The target is a TfoX/Sxy family transcriptional regulator of competence genes, from Dyella.

Target sequence: MSAARQELEDAATHLGLAHELRFKPMFGGLFAYFAERPCAWIDAAGLALKVAPEQQAELLKIEGVTRFVHAEGAQPSRHYLRLPPALTRDTPVFAAWLERSLHAPQKKPARKRRP

Starting binder sequence: QKKKILKKMSKKIIKYLIKNYPDDPEVQSVYDFFPYLESMENEDDVEDFYLTVLKIYKKLKKEQQ

Co-folded model of the target and the binder:
């Protein structure tokens, strides 16, 4: 439990976003939130990152990345990908994937929505 | 069976929470895990799920005042 939490905290610190990271125990594990939105799940097996559907295929190509399953025999998550320790221990790499998962690669000022 | 009843009650609470508090971070977490409720076979796990969503419901109703 604590190793994956520390690795997430290190990645958030790398991004300068540690102050927006919060944790809440729930469902036998730990949910992590950035800016009041769920971003990760942590349990005894490690960390699962919440990843938008269009980004999942690229991350799944990395060795050891799998779809998160809450319990043996349960349906795979449509939102969370289990990340291997080799990835989460590599702070710059993990931080890059964390940043992509939180928002688009480019940030633009908000504009009026088109009708 | 109690397990079936608790699943039904949990679903009603979650639907209410999504409708009324869609931006609440805990509500979003519950929604992310909602699909697992149907496949839960352990009665204690189902009860824990129910009590968790009920606690969130009571907290948010209290803050609404």
């Amino acid at each position: 439990m604590s190793a994956a939490r520390q690795e997430l905290e290190d990645a958030a610190t790398h991004l300068g976003l540690a102050h927006e990271l919060r944790f809440k125990p729930m469902f036998g594990g730990l949910f992590a939130y950035f800016a009041e939105r769920p971003c990760a799940w942590i349990d005894a097996a490690g960390l699962a990152l919440k990843v938008a559907p269009e980004q999942q295929a690229e991350l799944l190509k990395i060795e050891g990345v799998t779809r998160f399953v809450h319990a043996e025999g349960a349906q795979p998550s449509r939102h969370y990908l289990r990340l291997p320790p080799a990835l989460t221990r590599d702070t710059p790499v993990f931080a890059a994937w964390l940043e992509r998962s939180l928002h688009a690669p480019q940030k633009k000022p908000a504009r009026k929505r088109r009708p | 069976q109690k397990k079936k009843i608790l699943k039904k009650m949990s679903k009603k609470i979650i639907k209410y929470l999504i409708k009324n508090y869609p931006d609440d971070p805990e509500v979003q977490s519950v929604y992310d895990f909602f699909p697992y409720l149907e496949s839960m076979e352990n009665e204690d796990d189902v009860e824990d799920f129910y009590l968790t969503v009920l606690k969130i419901y009571k907290k948010l109703k209290k803050e609404q005042q």

All structures and outcomes here are computed: each verdict comes from scoring a predicted interface, and nothing is measured in an assay.

## Round 1: D32G and I56V

The binder changes D32G, in helix 2, and I56V, in helix 3, are predicted to destabilize the complex severely. D32 forms a salt bridge with target K50 and both hydrogen-bonds to and rests against target Y80, whereas I56 only grazes target M26. The variant cannot be placed reliably on the target. Losing the carboxylate is the likely cause, though glycine may also loosen the helix and I56V may contribute. The starting design remains the reference, the best design so far.

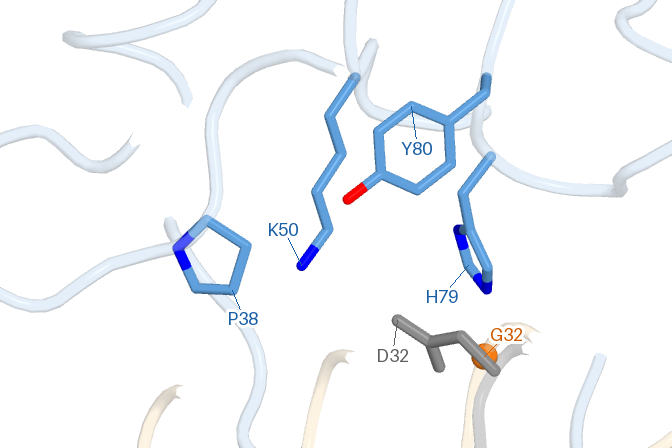
Binder change D32G near target K50 and Y80, with the old side chain in gray, the new in orange and target residues in blue. The close-ups each come from a single predicted structure, whose polar contacts are dashed; a bond that most other predictions lack is treated as absent in the text.

## Round 2: S29A and K59R

With S29A in helix 2 and K59R in helix 3, the modelled interaction gets much weaker. Alanine keeps the serine's packing against target F31 and Y33, but has no hydroxyl to hydrogen-bond to that tyrosine. Neither lysine nor arginine at binder position 59 holds a lasting contact. The lost bond is the visible difference, but it may not account for so large a drop, and the two changes cannot be separated.

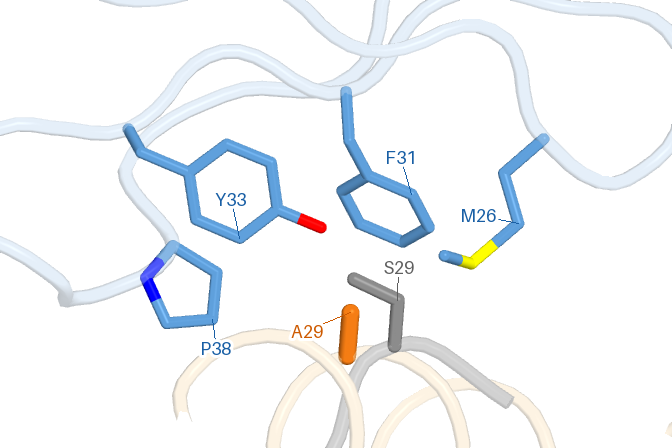
Binder change S29A beside target F31, Y33 and P38.

## Round 3: E26M and F49Y

The pair E26M and F49Y is predicted to impair binding. In helix 2, methionine still lies against target K24 and M26 as the glutamate does, but, being uncharged, it forfeits the salt bridge to K24. In helix 3, either ring at position 49 meets target F27. The missing charge pair is the more plausible explanation, although the added hydroxyl may carry a cost too.

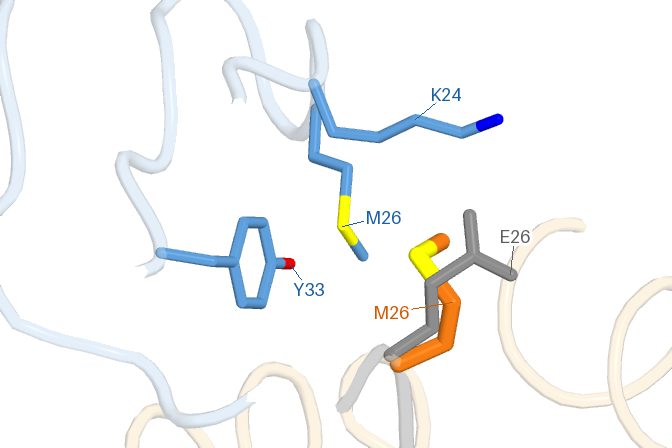
Binder change E26M with target K24, M26 and Y33.

## Round 4: F33Y and Y36I

Combining F33Y and Y36I, both in helix 2, gives a design far inferior by the score. Binder F33 sits in an aromatic cluster of target F27, F31, W41, F68 and H70, and tyrosine there loses F68. Binder Y36 reaches target F68, H70 and A74, while isoleucine retains only H70. A polar hydroxyl may fit poorly among these rings, and a β-branched side chain may be awkward at position 36.

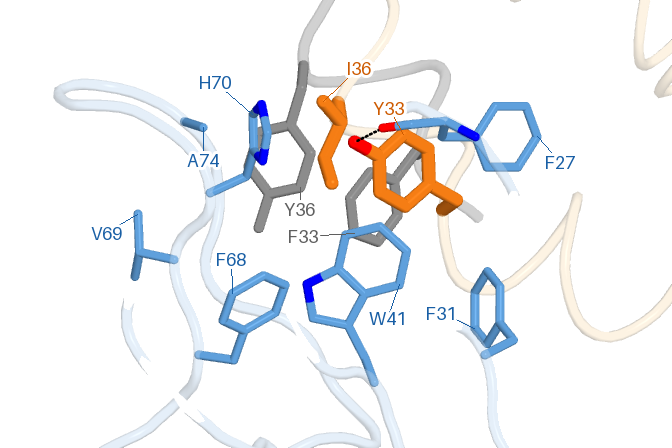
Binder changes F33Y and Y36I among target F27, F31, W41, F68, H70 and A74.

## Round 5: S29A and D32N

Together, S29A and D32N are predicted to impair binding greatly. No dependable arrangement of the complex emerges, so only the old contacts can guide us. Alanine cannot make the serine's hydrogen bond to target Y33. Asparagine is about the size of aspartate but lacks the charge that pairs with target K50. Read alongside round 1, this suggests that charge matters at binder position 32.

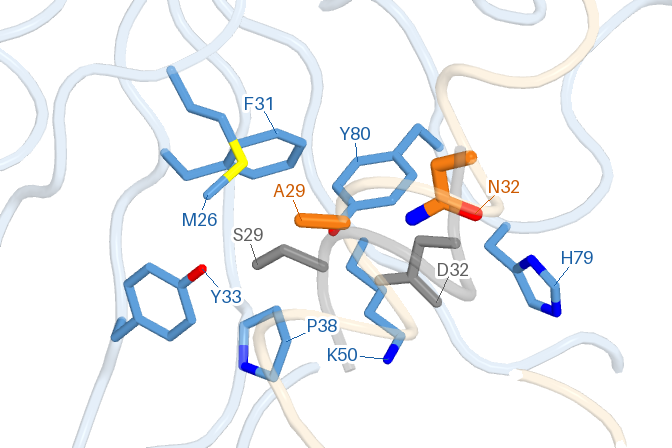
Binder changes S29A and D32N near target F31, Y33, K50 and Y80.

## Round 6: E26D and F33L

The modelled interaction gets weaker with E26D and F33L. Aspartate preserves the salt bridge to target K24 and adds a hydrogen bond to target Y33. Leucine still touches target F27, F31 and W41, but no longer F68 or H70. Elsewhere, binder T52 loses target M26, and binder K59 comes near the like-charged target K24. Since position 26 gains a bond, an underfilled aromatic cluster seems the likelier problem.

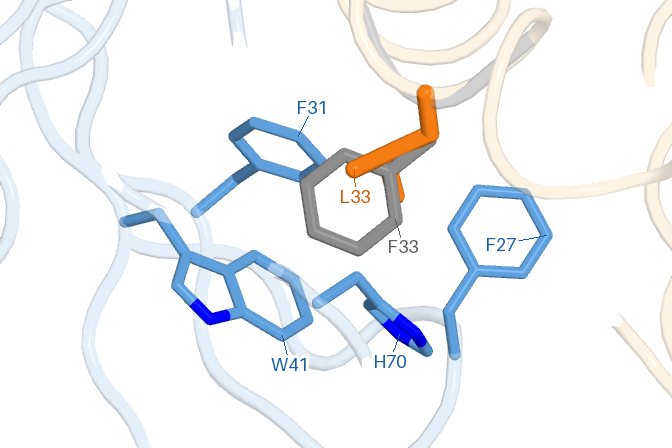
Binder change F33L among target F27, F31, W41 and H70, with the old binder overlaid on the new pose.

## Round 7: E26D and S29A

Pairing E26D with S29A is predicted to stabilize the complex. D26 gives up contact with target M26, but keeps the salt bridge to target K24 and hydrogen-bonds to target Y33. A29 loses its bond to that same tyrosine and nestles against target F31, Y33 and now P38. Binder K59 again approaches target K24.

Each change has already appeared in an inferior design, so context matters. Plausibly, the shorter acid takes over the serine's hydrogen bond, freeing position 29 for a small, nonpolar, helix-favoring residue. Both changes enter the new reference.

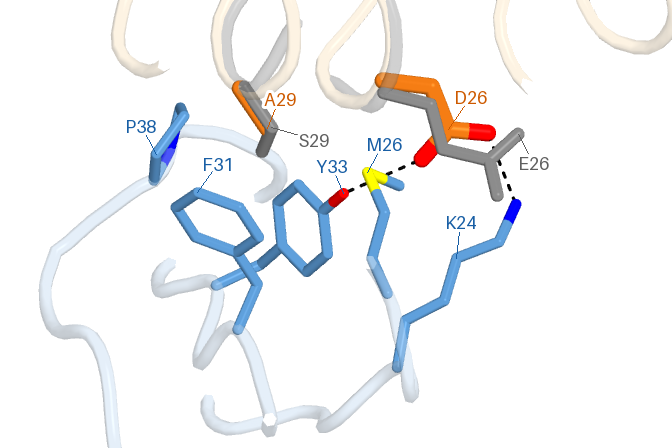
Binder changes E26D and S29A with target K24, M26, F31, Y33 and P38.

## Round 8: D26M and Q28L

D26M and Q28L, both in helix 2, make the modelled interaction far weaker. Methionine touches target K24 but loses both the salt bridge and the hydrogen bond to target Y33, which binder A29 cannot replace. Leucine keeps the glutamine's contact with target P38 and adds target P109. Binder Y36 also rearranges its contacts with the neighboring target loop. As in round 3, nonpolar packing appears a poor substitute for an acid at position 26.

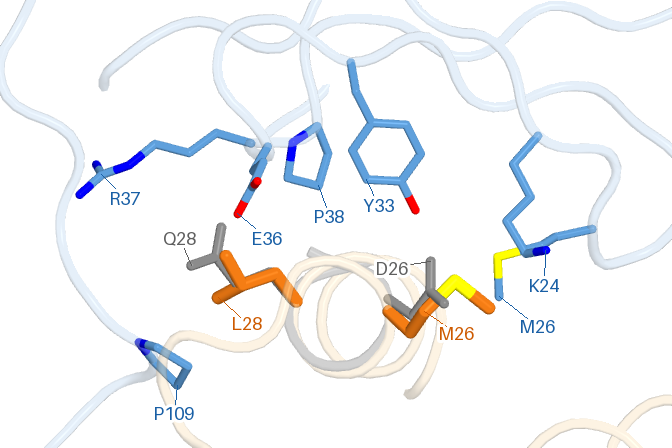
Binder changes D26M and Q28L near target K24, Y33, P38 and P109.

## Round 9: F33V and Y36P

F33V with Y36P is predicted to destabilize the complex drastically. In the reference, F33 fills the target's aromatic cluster, while Y36 lies along the target loop and hydrogen-bonds to its backbone at F68, Q75 and S77. The variant's placement is too uncertain to read contacts from. Valine is probably too short for the cluster, and proline, lacking a backbone amide hydrogen, may disrupt helix 2.

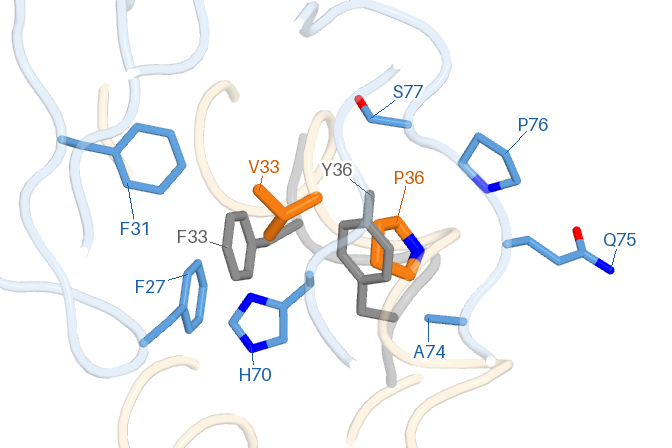
Binder changes F33V and Y36P beside target F27, F31, H70, Q75 and S77.

## Round 10: Y36L and S39A

The design carrying Y36L and S39A in helix 2 is superior by the score. Leucine surrenders the tyrosine's hydrogen bonds and its packing with target F68 and A74, but keeps target H70 and gains target F27. A39 settles against target A74, which the serine only brushes. Target H70 also picks up a backbone hydrogen bond with binder D32 and a contact with binder P35.

The smaller, less polar pair may let the helix sit more snugly against this loop, though neither change can be credited alone. Both are carried forward into the reference.

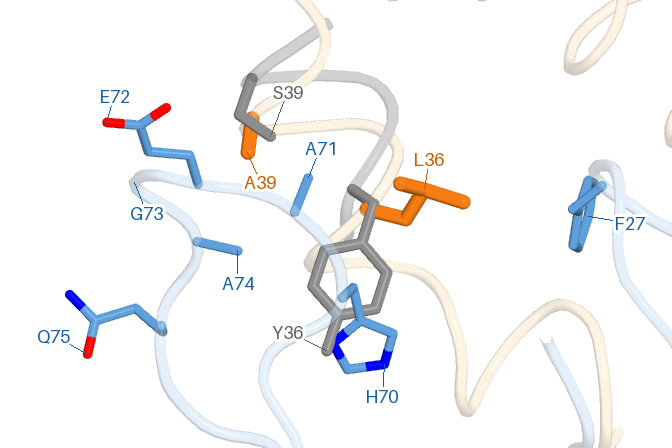
Binder changes Y36L and S39A with target F27 and the loop from H70 to Q75.

## Round 11: Y31E and L36Y

Introducing Y31E in helix 2 along with the reversal L36Y is predicted to impair binding. Binder Y31 only skims target R111 and R114, and glutamate finds no stable partner despite its complementary charge. Tyrosine at 36 meets target F68, H70 and S77 but leaves target F27, and binder D32 and P35 lose their hold on H70. This supports the idea that leucine helps seat the helix.

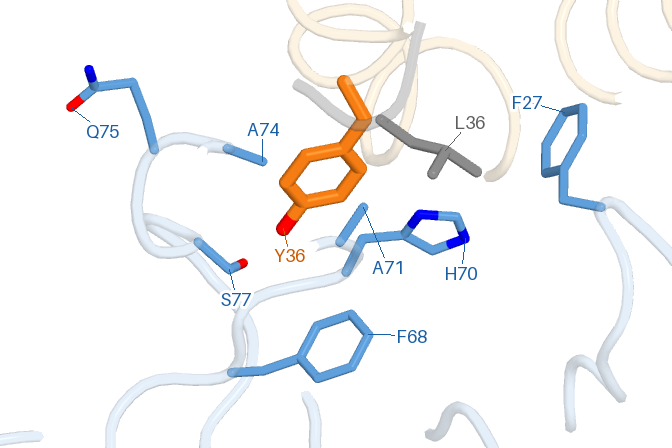
Binder change L36Y near target F27, F68, H70 and S77.

## Round 12: L36A and K59M

L36A plus K59M is inferior to the reference by the score. Alanine keeps target H70 but falls short of target F27. Methionine removes the positive charge near target K24 without forming a contact of its own. Any relief from repulsion is apparently outweighed, which suggests that position 36 needs enough nonpolar reach to touch both rings.

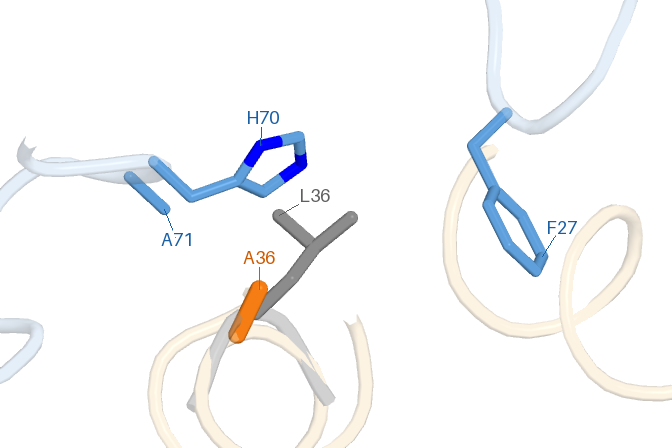
Binder change L36A beside target F27, H70 and A71.

## Round 13: A29M and F49W

The modelled interaction weakens sharply with A29M and F49W. Methionine retains target F31 and Y33 and adds target P38, and tryptophan still meets target F27. However, binder F33 loses target F27 and touches target Y80 instead. Extra bulk at either site may push this central phenylalanine out of place, so a new contact need not mean a better fit.

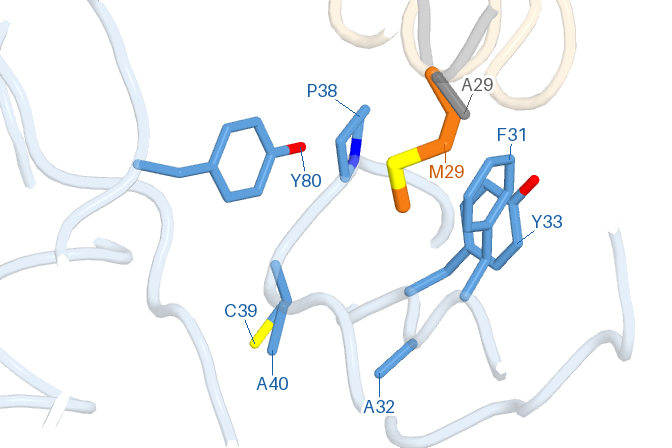
Binder change A29M among target F31, Y33, P38 and Y80.

## Round 14: F34W and L36Y

F34W and L36Y, both in helix 2, are predicted to impair binding severely. Binder F34 leans on target R114, whereas the larger tryptophan has no consistent partner. Tyrosine at 36 touches target H70 and A71 but not F27, and the links from binder D32 and P35 to target H70 vanish, as in round 11. The steeper drop here may reflect an added cost at position 34.

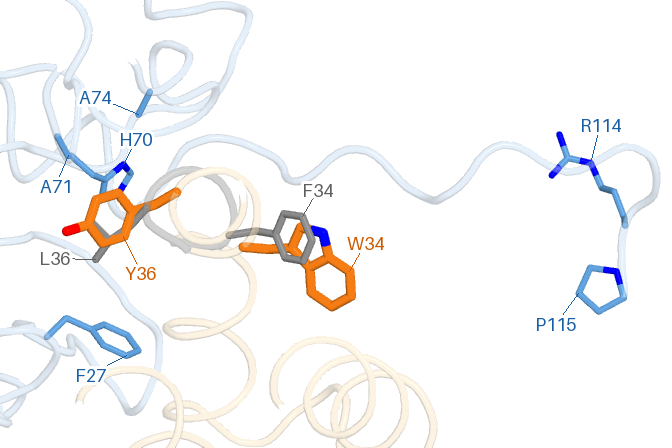
Binder changes F34W and L36Y with target F27, H70, A71 and R114.

## Round 15: D32N and F34N

With D32N and F34N, the design is far inferior by the score, and no trustworthy binding geometry is predicted. In the reference, D32 ties together target K50, H70 and Y80, and F34 contacts target R114. The asparagines remove a charge and a nonpolar ring. Every replacement of D32 has left the complex unresolved, which points to its salt bridge, although a second change is always present.

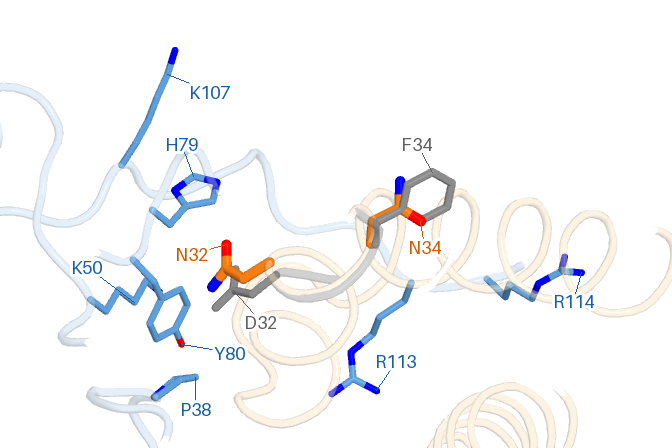
Binder changes D32N and F34N near target K50, Y80 and R114.

## Round 16: V30I and Y31R

V30I and Y31R leave predicted binding essentially unchanged. In helix 2, isoleucine rests on target F27 just as valine does, so the extra carbon seems tolerated. Arginine loses the tyrosine's faint touch on target R111 and R114, suggesting that position 31 contributes little. Neither change is kept.

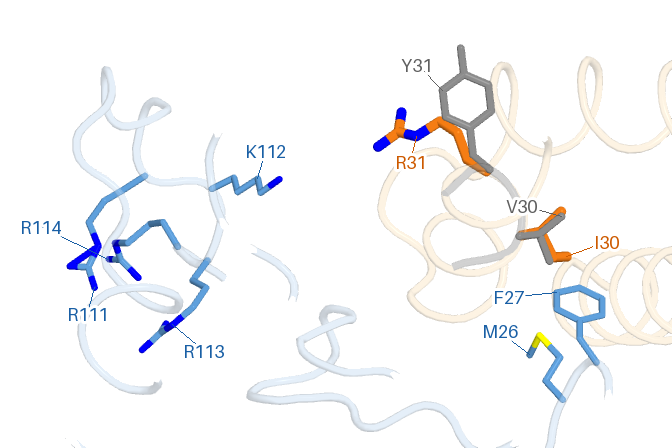
Binder changes V30I and Y31R beside target F27, R111 and R114.

## Round 17: F34L and A39I

The combination of F34L and A39I is predicted to destabilize the complex. Leucine loses the contact with target R114, while isoleucine keeps target A74 and adds target A71. The flat phenylalanine ring may suit the arginine better, or the branched isoleucine may crowd the target loop. The contacts do not settle which.

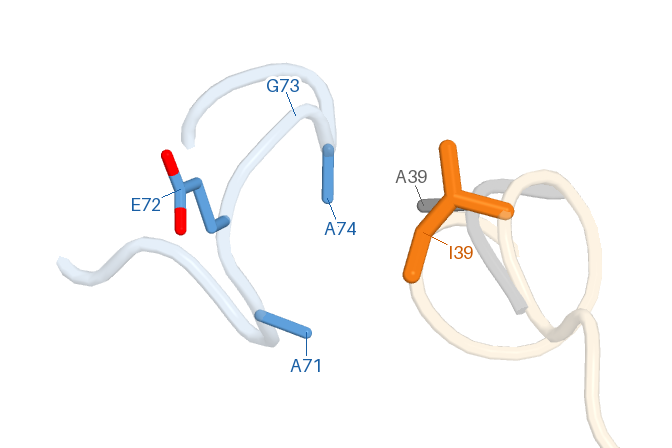
Binder change A39I along target A71, E72, G73 and A74.

## The overall best design

The reference from round 10 is the best overall. It carries E26D, S29A, Y36L and S39A, and is predicted to bind better than the starting design.

Final binder sequence: QKKKILKKMSKKIIKYLIKNYPDDPDVQAVYDFFPLLEAMENEDDVEDFYLTVLKIYKKLKKEQQ

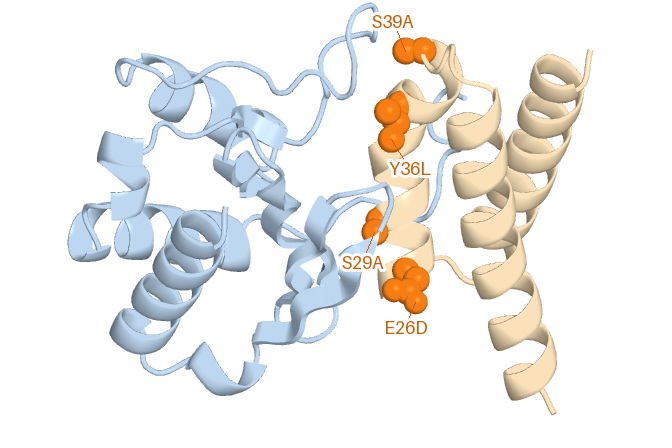
The whole final complex, with the target in pale blue, the binder in pale orange and side chains that differ from the start as orange spheres.

## What this target wants from a binder

The predictions favor an interface carried by helix 2, with two acids flanking a nonpolar center. Binder D26 pairs with target K24 and Y33, and binder D32 with target K50 and Y80. Phenylalanine at binder position 33 best fills the target's aromatic cluster. Leucine at 36 spans target F27 and H70, and binder V30, F49 and T52 also surround F27. Alanine suits position 39 alongside L36, and position 29 when D26 supplies the hydrogen bond to target Y33. Phenylalanine is favored at 34, against target R114.

Because the changes come in pairs, single-position preferences remain inferences. Within that limit, the predictions argue against neutralizing either acid, shrinking F33 or adding a hydroxyl to it, replacing F34, adding bulk at 29, 39 or 49, and putting proline, alanine or tyrosine in place of L36.